Antibody variants against ribosomal protein L38

The target is L38, a protein of the eukaryotic 60S ribosomal subunit. Its site here is a largely helical surface where leucine and isoleucine side chains lie among charged ones, many of them basic.

Target sequence: MPKQIHEIKDFLLTARRKDAHSVKIKKSRDVVKFKVRCSKYLYTLCVSDAEKADKLKQSLPPGLSVQDL

Starting antibody Fv: VH: QVQLVQSGAEVKKPGASVKVSCKASGYTSTLADMNWMRQAPGQGLEWMGWIFEWFGLIKYADKFQGRVTFTLDTSISTAYMELSRLRSDDTAVYYCARFGLFDPDKEYWGQGTLVTVSS VL: DVVMTQSPLSLPVTLGQPASISCRSSQSLLNDDGYNYLHWYLQKPGQSPQLLIYKVSNRASGVPDRFSGSGSGTDFTLKISRVEAEDVGVYYCMQTSVQPATFGQGTKLEIK

Binder residues carry H: for the heavy chain or L: for the light chain, and unprefixed residues belong to the target. Numbering is sequential along each chain. All structures and binding outcomes are model predictions, and experiments might show otherwise.

At the start, CDR-H2 lies against Ile8, Lys9, Leu12, Lys55 and Leu56, CDR-H3 reaches Leu13 and Arg16, and CDR-L1 pairs with Lys3 and Arg17. Each variant is built on the current lead, initially this starting design, and its changes are kept only if it takes the lead.

1. The predicted outcome for H:Phe55Leu + L:Tyr35Glu, against the current lead, is a large loss. In CDR-H2, H:Phe55 rests on Ile8, Leu12, Lys55 and Leu56, while L:Tyr35 in CDR-L1 only grazes Lys18. The variant cannot be placed reliably on the target. Leucine may underfill the hydrophobic patch, but either change could be responsible.

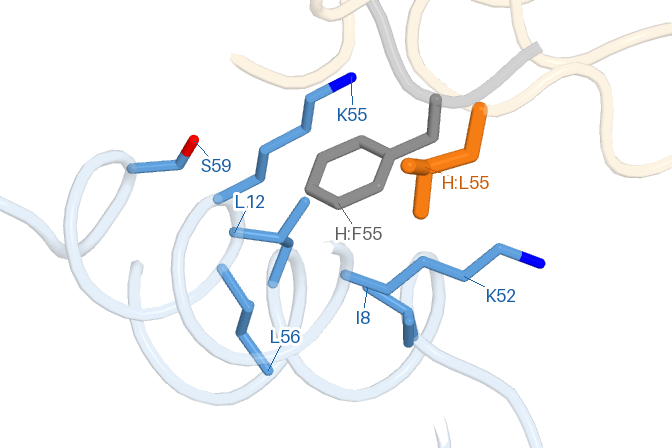
H:Phe55Leu near Ile8, Leu12, Lys55 and Leu56, with the old side chain gray, the new one orange and target residues blue. In every panel, a dashed line is a polar contact in that particular model; some don't hold up in repeat predictions, and the text doesn't count them.

2. For H:Asp33Thr + L:Gln99Tyr, predicted binding improves, making this the current lead. In CDR-H1, a salt bridge to Lys9 gives way to threonine packing against that lysine. In CDR-L3, tyrosine brushes Glu7 and Lys9, where glutamine had no lasting contact. H:Phe102 gains Leu12 as H:Phe52 loses it, and L:Asp33 loses its salt bridge to Arg17. Packing around Lys9 may outweigh the lost charge pairs, though neither change can be credited alone.

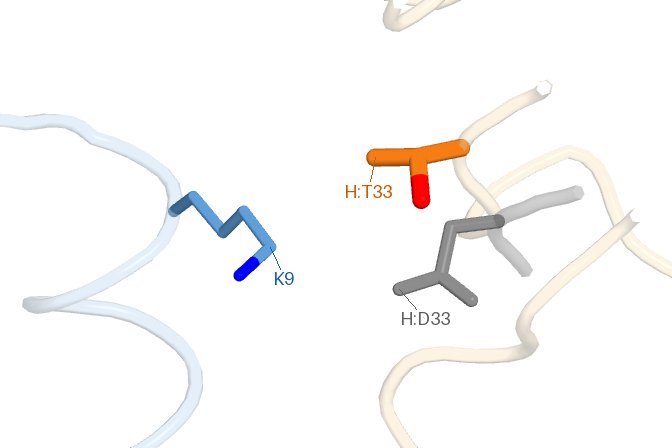
H:Asp33Thr beside Lys9.

3. The H:Phe55Trp variant is predicted to be a severely impaired binder. Phenylalanine fits against Ile8, Leu12, Lys55 and Leu56, whereas tryptophan yields no dependable binding geometry. Its larger ring system is probably too bulky for this space between helices.

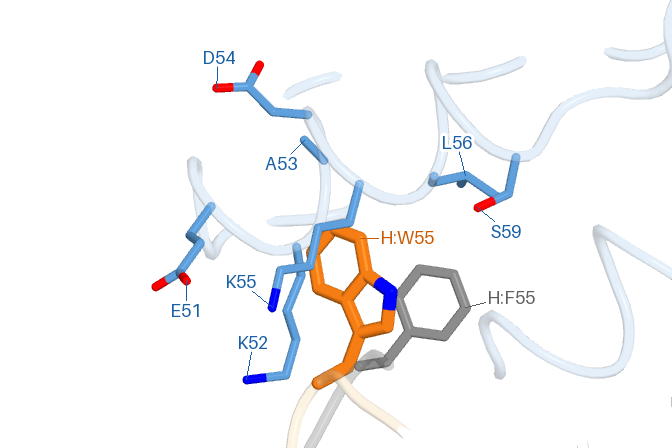
H:Phe55Trp overlaid on the earlier pose, near Lys52, Lys55 and Leu56.

4. The binder bearing H:Gly56Asn + L:Asp32Arg is predicted to fall far below the current lead. H:Gly56 in CDR-H2 skims Lys52, and L:Asp32 in CDR-L1 forms a salt bridge with Lys3 and a hydrogen bond with Tyr43. The variant's placement is uncertain. Arginine could repel Lys3, and replacing glycine could strain the loop, but these effects cannot be separated.

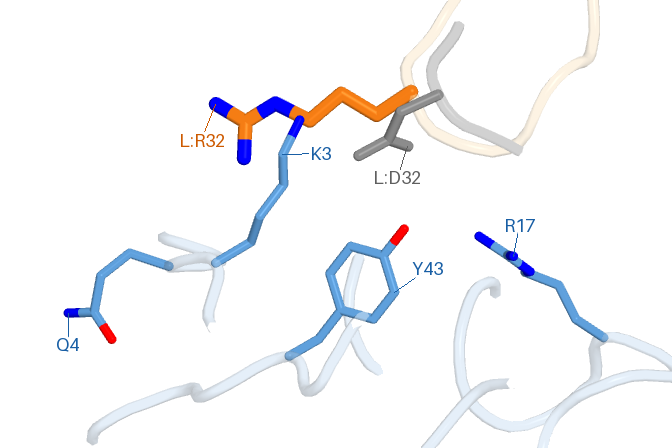
L:Asp32Arg overlaid on the earlier pose, near Lys3, Arg17 and Tyr43.

5. The computed outcome for H:Lys59Ala is a large loss. This CDR-H2 lysine forms a salt bridge with Glu7, which alanine cannot supply, and no trustworthy complex emerges. The charge pair likely helps orient the binder.

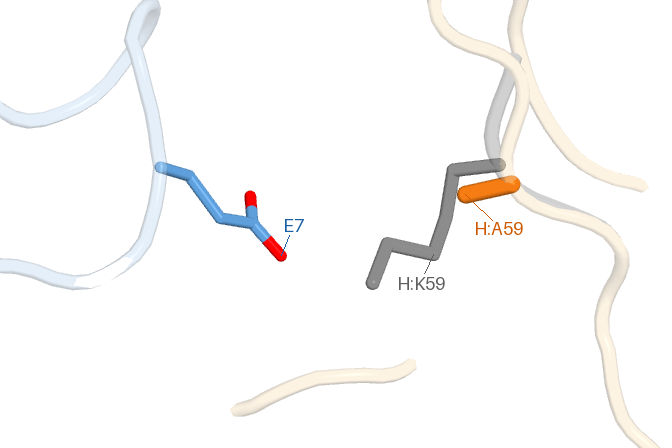
H:Lys59Ala overlaid on the earlier pose, beside Glu7.

6. For H:Phe52Leu, predicted binding improves, and the variant takes the lead. Phenylalanine in CDR-H2 presses against Lys9, while leucine only just reaches it. H:Trp54 gains packing with Gln58, and both it and H:Leu31 lose contacts with Ser59. A smaller side chain may let the loop settle, though the contacts do not clearly explain the gain.

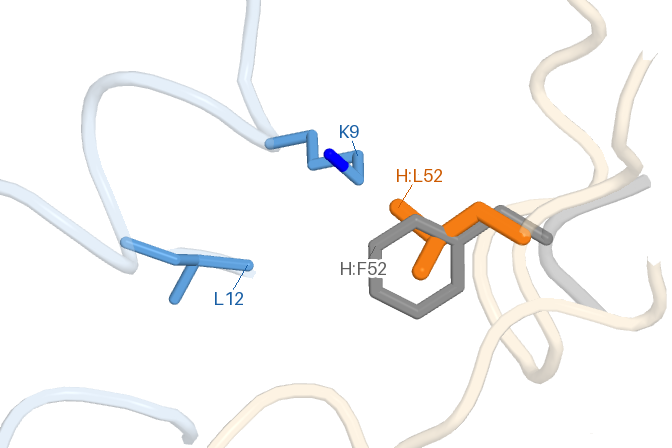
H:Phe52Leu near Lys9 and Leu12.

7. The L:Asp32Leu + L:Asp33Trp variant is modelled as a much poorer binder. In the current lead, L:Asp32 pairs with Lys3 and Arg17 and hydrogen-bonds to Tyr43, while L:Asp33 lies against Arg17. With both replaced, the model finds no convincing arrangement. Hydrophobic side chains presumably suit this basic patch less well than carboxylates do.

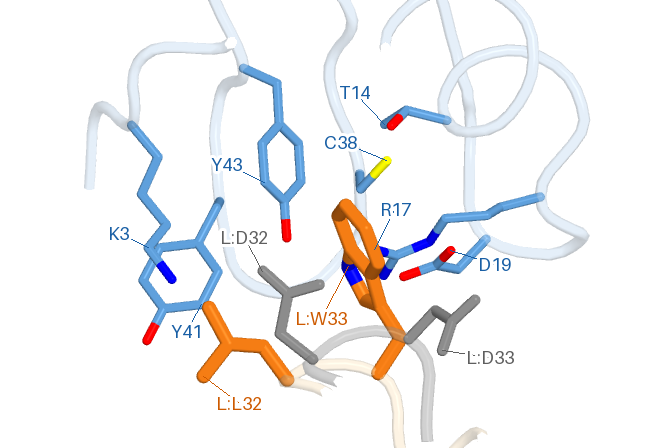
L:Asp32Leu + L:Asp33Trp overlaid on the earlier pose, near Lys3, Arg17, Tyr41 and Tyr43.

8. The binder bearing L:Asp33Tyr is predicted to underperform the current lead by a wide margin. Aspartate sits against Arg17, but tyrosine meets Lys27, Ala53 and Asp54 in a different binding pose. The shift suggests that the original arrangement accommodates a neutral aromatic ring poorly here.

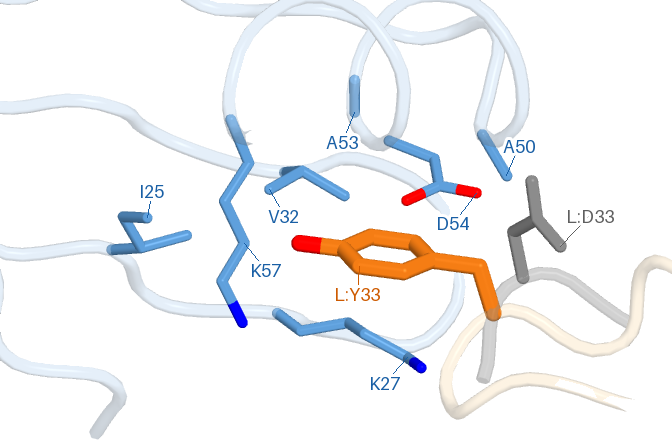
L:Asp33Tyr near Lys27, Ala53 and Asp54, with the earlier binder overlaid on the variant's pose.

9. The predicted outcome for H:Trp54Gln + H:Asp105Gly is a large loss. Glutamine in CDR-H2 keeps the backbone hydrogen bond to Lys55 but loses tryptophan's packing against Lys55 and Gln58. Position H:105 in CDR-H3 has no persistent target contact in either form. Losing the broad ring is a plausible cause, although glycine might also loosen CDR-H3.

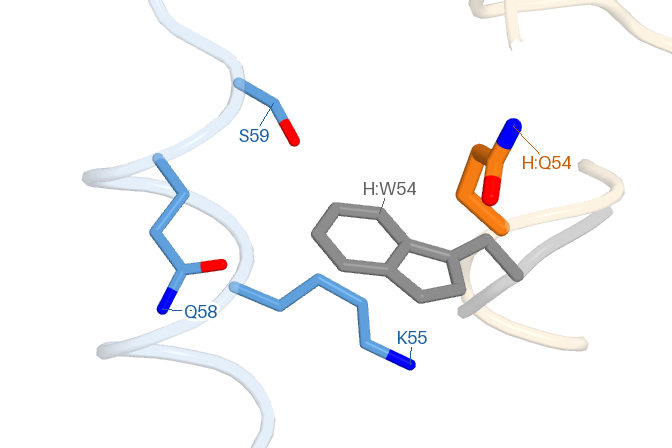
H:Trp54Gln near Lys55, Gln58 and Ser59.

10. For H:Leu57Phe, predicted binding weakens sharply. Both side chains at this CDR-H2 position contact Ile8 and Lys52, and H:Trp50 even gains contact with Glu7. The contacts therefore leave the loss unexplained, though crowding by the rigid ring is possible.

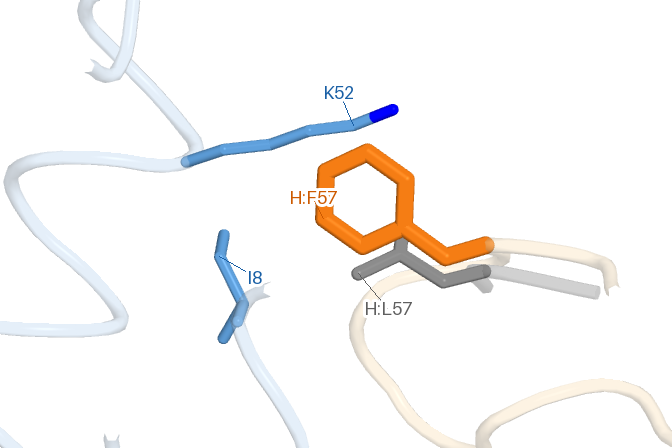
H:Leu57Phe near Ile8 and Lys52.

11. The H:Leu31Ile variant is predicted to be an impaired binder. Leucine in CDR-H1 lightly touches Leu12 and Ser59, and isoleucine keeps only the touch on Ser59. Branching closer to the backbone may fit less well, but such faint contacts are thin evidence.

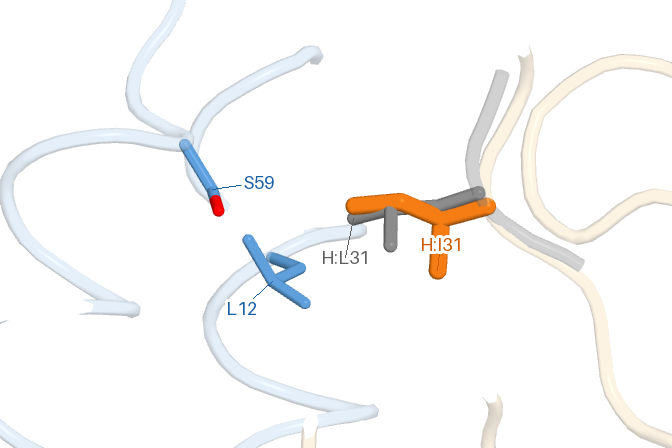
H:Leu31Ile near Leu12 and Ser59.

12. The binder bearing L:Asp33Gln is expected to do far worse than the current lead. Aspartate lies against Arg17, whereas glutamine leaves the complex poorly defined. Since glutamine is polar but neutral, this result and the tyrosine variant suggest that negative charge matters here even without a steady salt bridge.

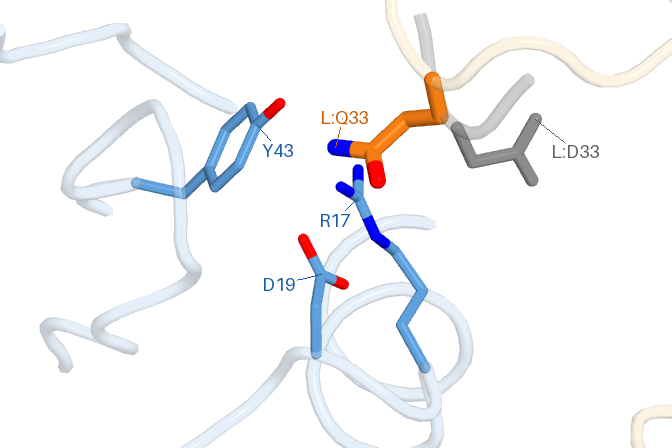
L:Asp33Gln overlaid on the earlier pose, near Arg17, Asp19 and Tyr43.

13. The modelled outcome for H:Trp54Asn + H:Leu101Thr is a large loss. H:Trp54 covers Lys55 and Gln58, and H:Leu101 in CDR-H3 covers Lys9, Leu12 and Leu13. The variant has no reliable placement. Both replacements are smaller and more polar, so lost packing is a likely cause, with each one's share unknown.

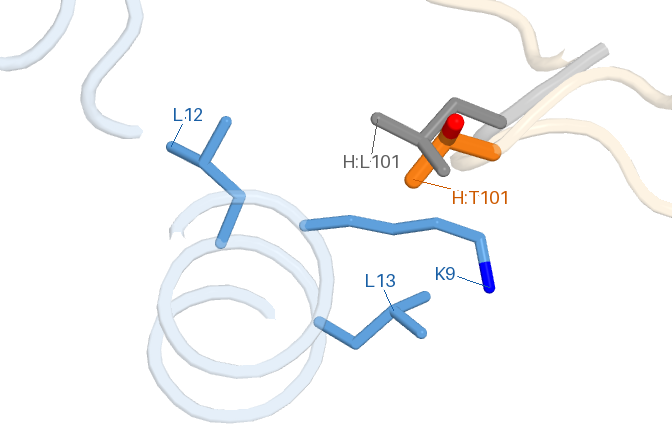
H:Leu101Thr near Lys9, Leu12 and Leu13.

14. For H:Trp54Gln + H:Phe102Tyr, predicted binding is much weaker. Glutamine again keeps the backbone bond while giving up packing with Lys55 and Gln58. Tyrosine in CDR-H3 retains Leu12 and Arg16, adds Pro61, and makes backbone hydrogen bonds with Arg16 and Ser59. H:Leu31 and H:Phe55 also gain contacts. Suspicion falls on H:Trp54Gln, shared with variant 9, but that change is never tested alone.

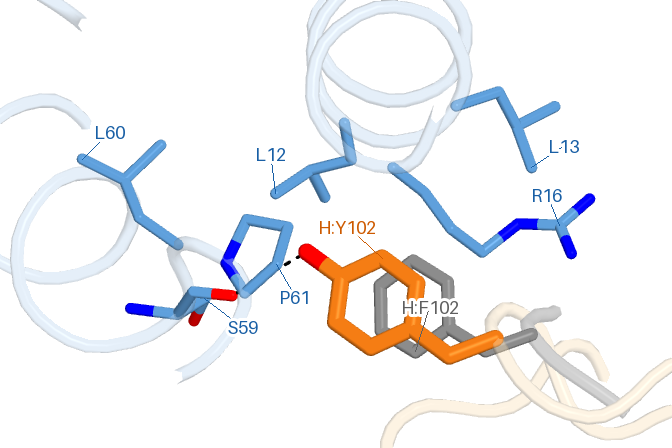
H:Phe102Tyr near Leu12, Arg16, Ser59 and Pro61.

15. The H:Phe102Ala variant is computed to be a poorer binder. Phenylalanine lies across Leu12 and Arg16, while alanine scarcely reaches Arg16, and L:Asp33 loses Arg17. New contacts from H:Leu31 to Leu12 and from H:Phe55 to Ser59 apparently do not make up for the missing ring.

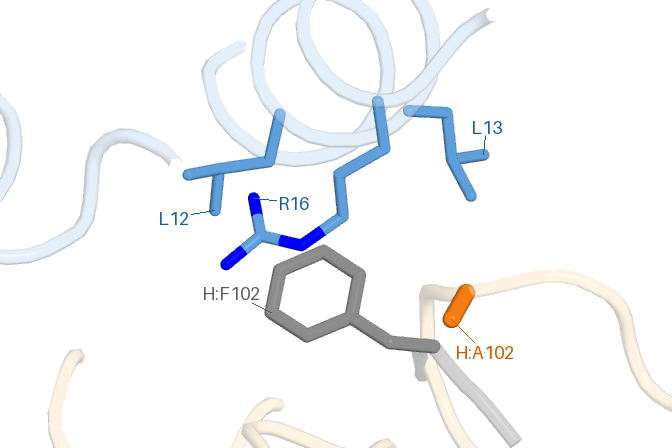
H:Phe102Ala near Leu12, Leu13 and Arg16.

16. The binder bearing H:Trp54Phe + H:Phe55Leu is predicted to trail far behind the current lead. The original pair spans Ile8, Leu12, Lys55, Leu56 and Gln58, and the smaller pair gives no well-defined complex. Both replacements are hydrophobic, which suggests that size and shape matter as well.

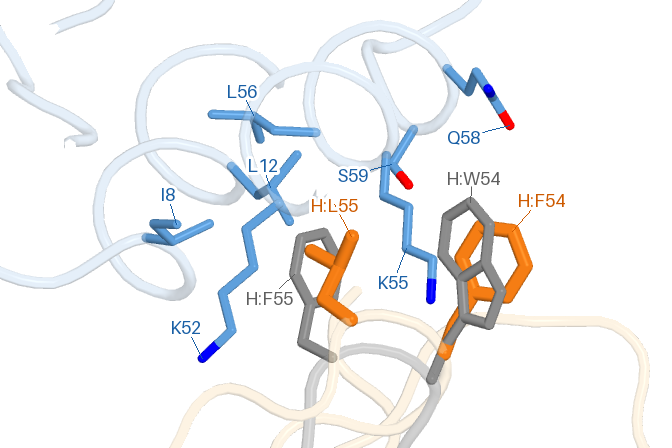
H:Trp54Phe + H:Phe55Leu near Ile8, Leu12, Lys55, Leu56 and Gln58.

17. The predicted outcome for H:Leu57Thr is a gain, and it becomes the current lead. Threonine keeps leucine's contact with Lys52 but releases Ile8, which H:Leu52 now meets. H:Trp50 gains Glu7, and L:Tyr99 hydrogen-bonds to Asp10. Taken with the phenylalanine result, this suggests that a small side chain here lets other residues approach the target.

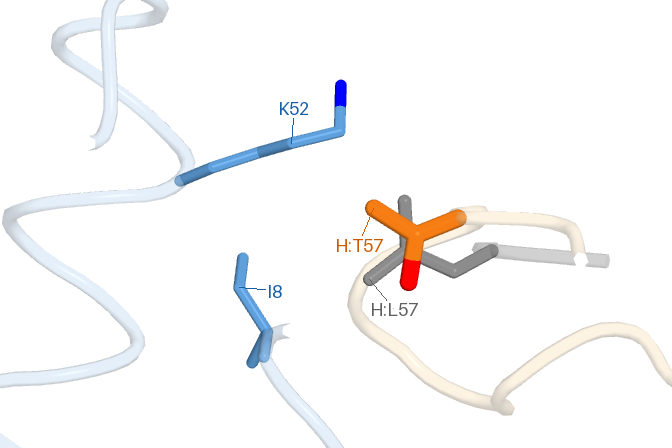
H:Leu57Thr near Ile8 and Lys52.

The best design overall is variant 17, carrying H:Asp33Thr + H:Phe52Leu + H:Leu57Thr + L:Gln99Tyr. It is predicted to bind far better than the start, and its interface is modelled with confidence.

Final sequence: VH: QVQLVQSGAEVKKPGASVKVSCKASGYTSTLATMNWMRQAPGQGLEWMGWILEWFGTIKYADKFQGRVTFTLDTSISTAYMELSRLRSDDTAVYYCARFGLFDPDKEYWGQGTLVTVSS VL: DVVMTQSPLSLPVTLGQPASISCRSSQSLLNDDGYNYLHWYLQKPGQSPQLLIYKVSNRASGVPDRFSGSGSGTDFTLKISRVEAEDVGVYYCMQTSVYPATFGQGTKLEIK

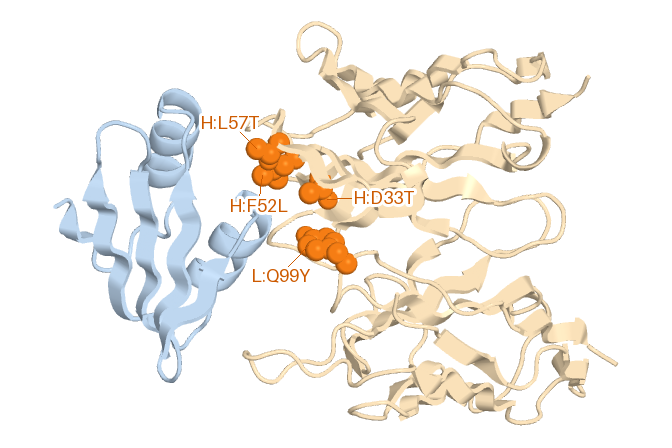
The whole final complex, with the target pale blue, the binder pale orange and side chains that differ from the start as orange spheres.

The predictions favor a closely fitted hydrophobic center with complementary charges around it. The center uses H:Phe55 against Ile8, Leu12 and Leu56, the broad ring of H:Trp54 over Lys55 and Gln58, and H:Leu101 and H:Phe102 on Leu12 and Leu13. Around it, the preferred charges are positive at H:59, facing Glu7, and negative at L:32 and L:33, near Lys3 and Arg17.

Beside the center, the predictions favor smaller side chains, leucine at H:52 and threonine at H:57, along with H:Thr33 and L:Tyr99 as a pair near Lys9 and Asp10. They argue against adding bulk at H:55 or H:57, shrinking the central aromatic rings, and removing the charges at H:59 or in the CDR-L1 aspartate pair.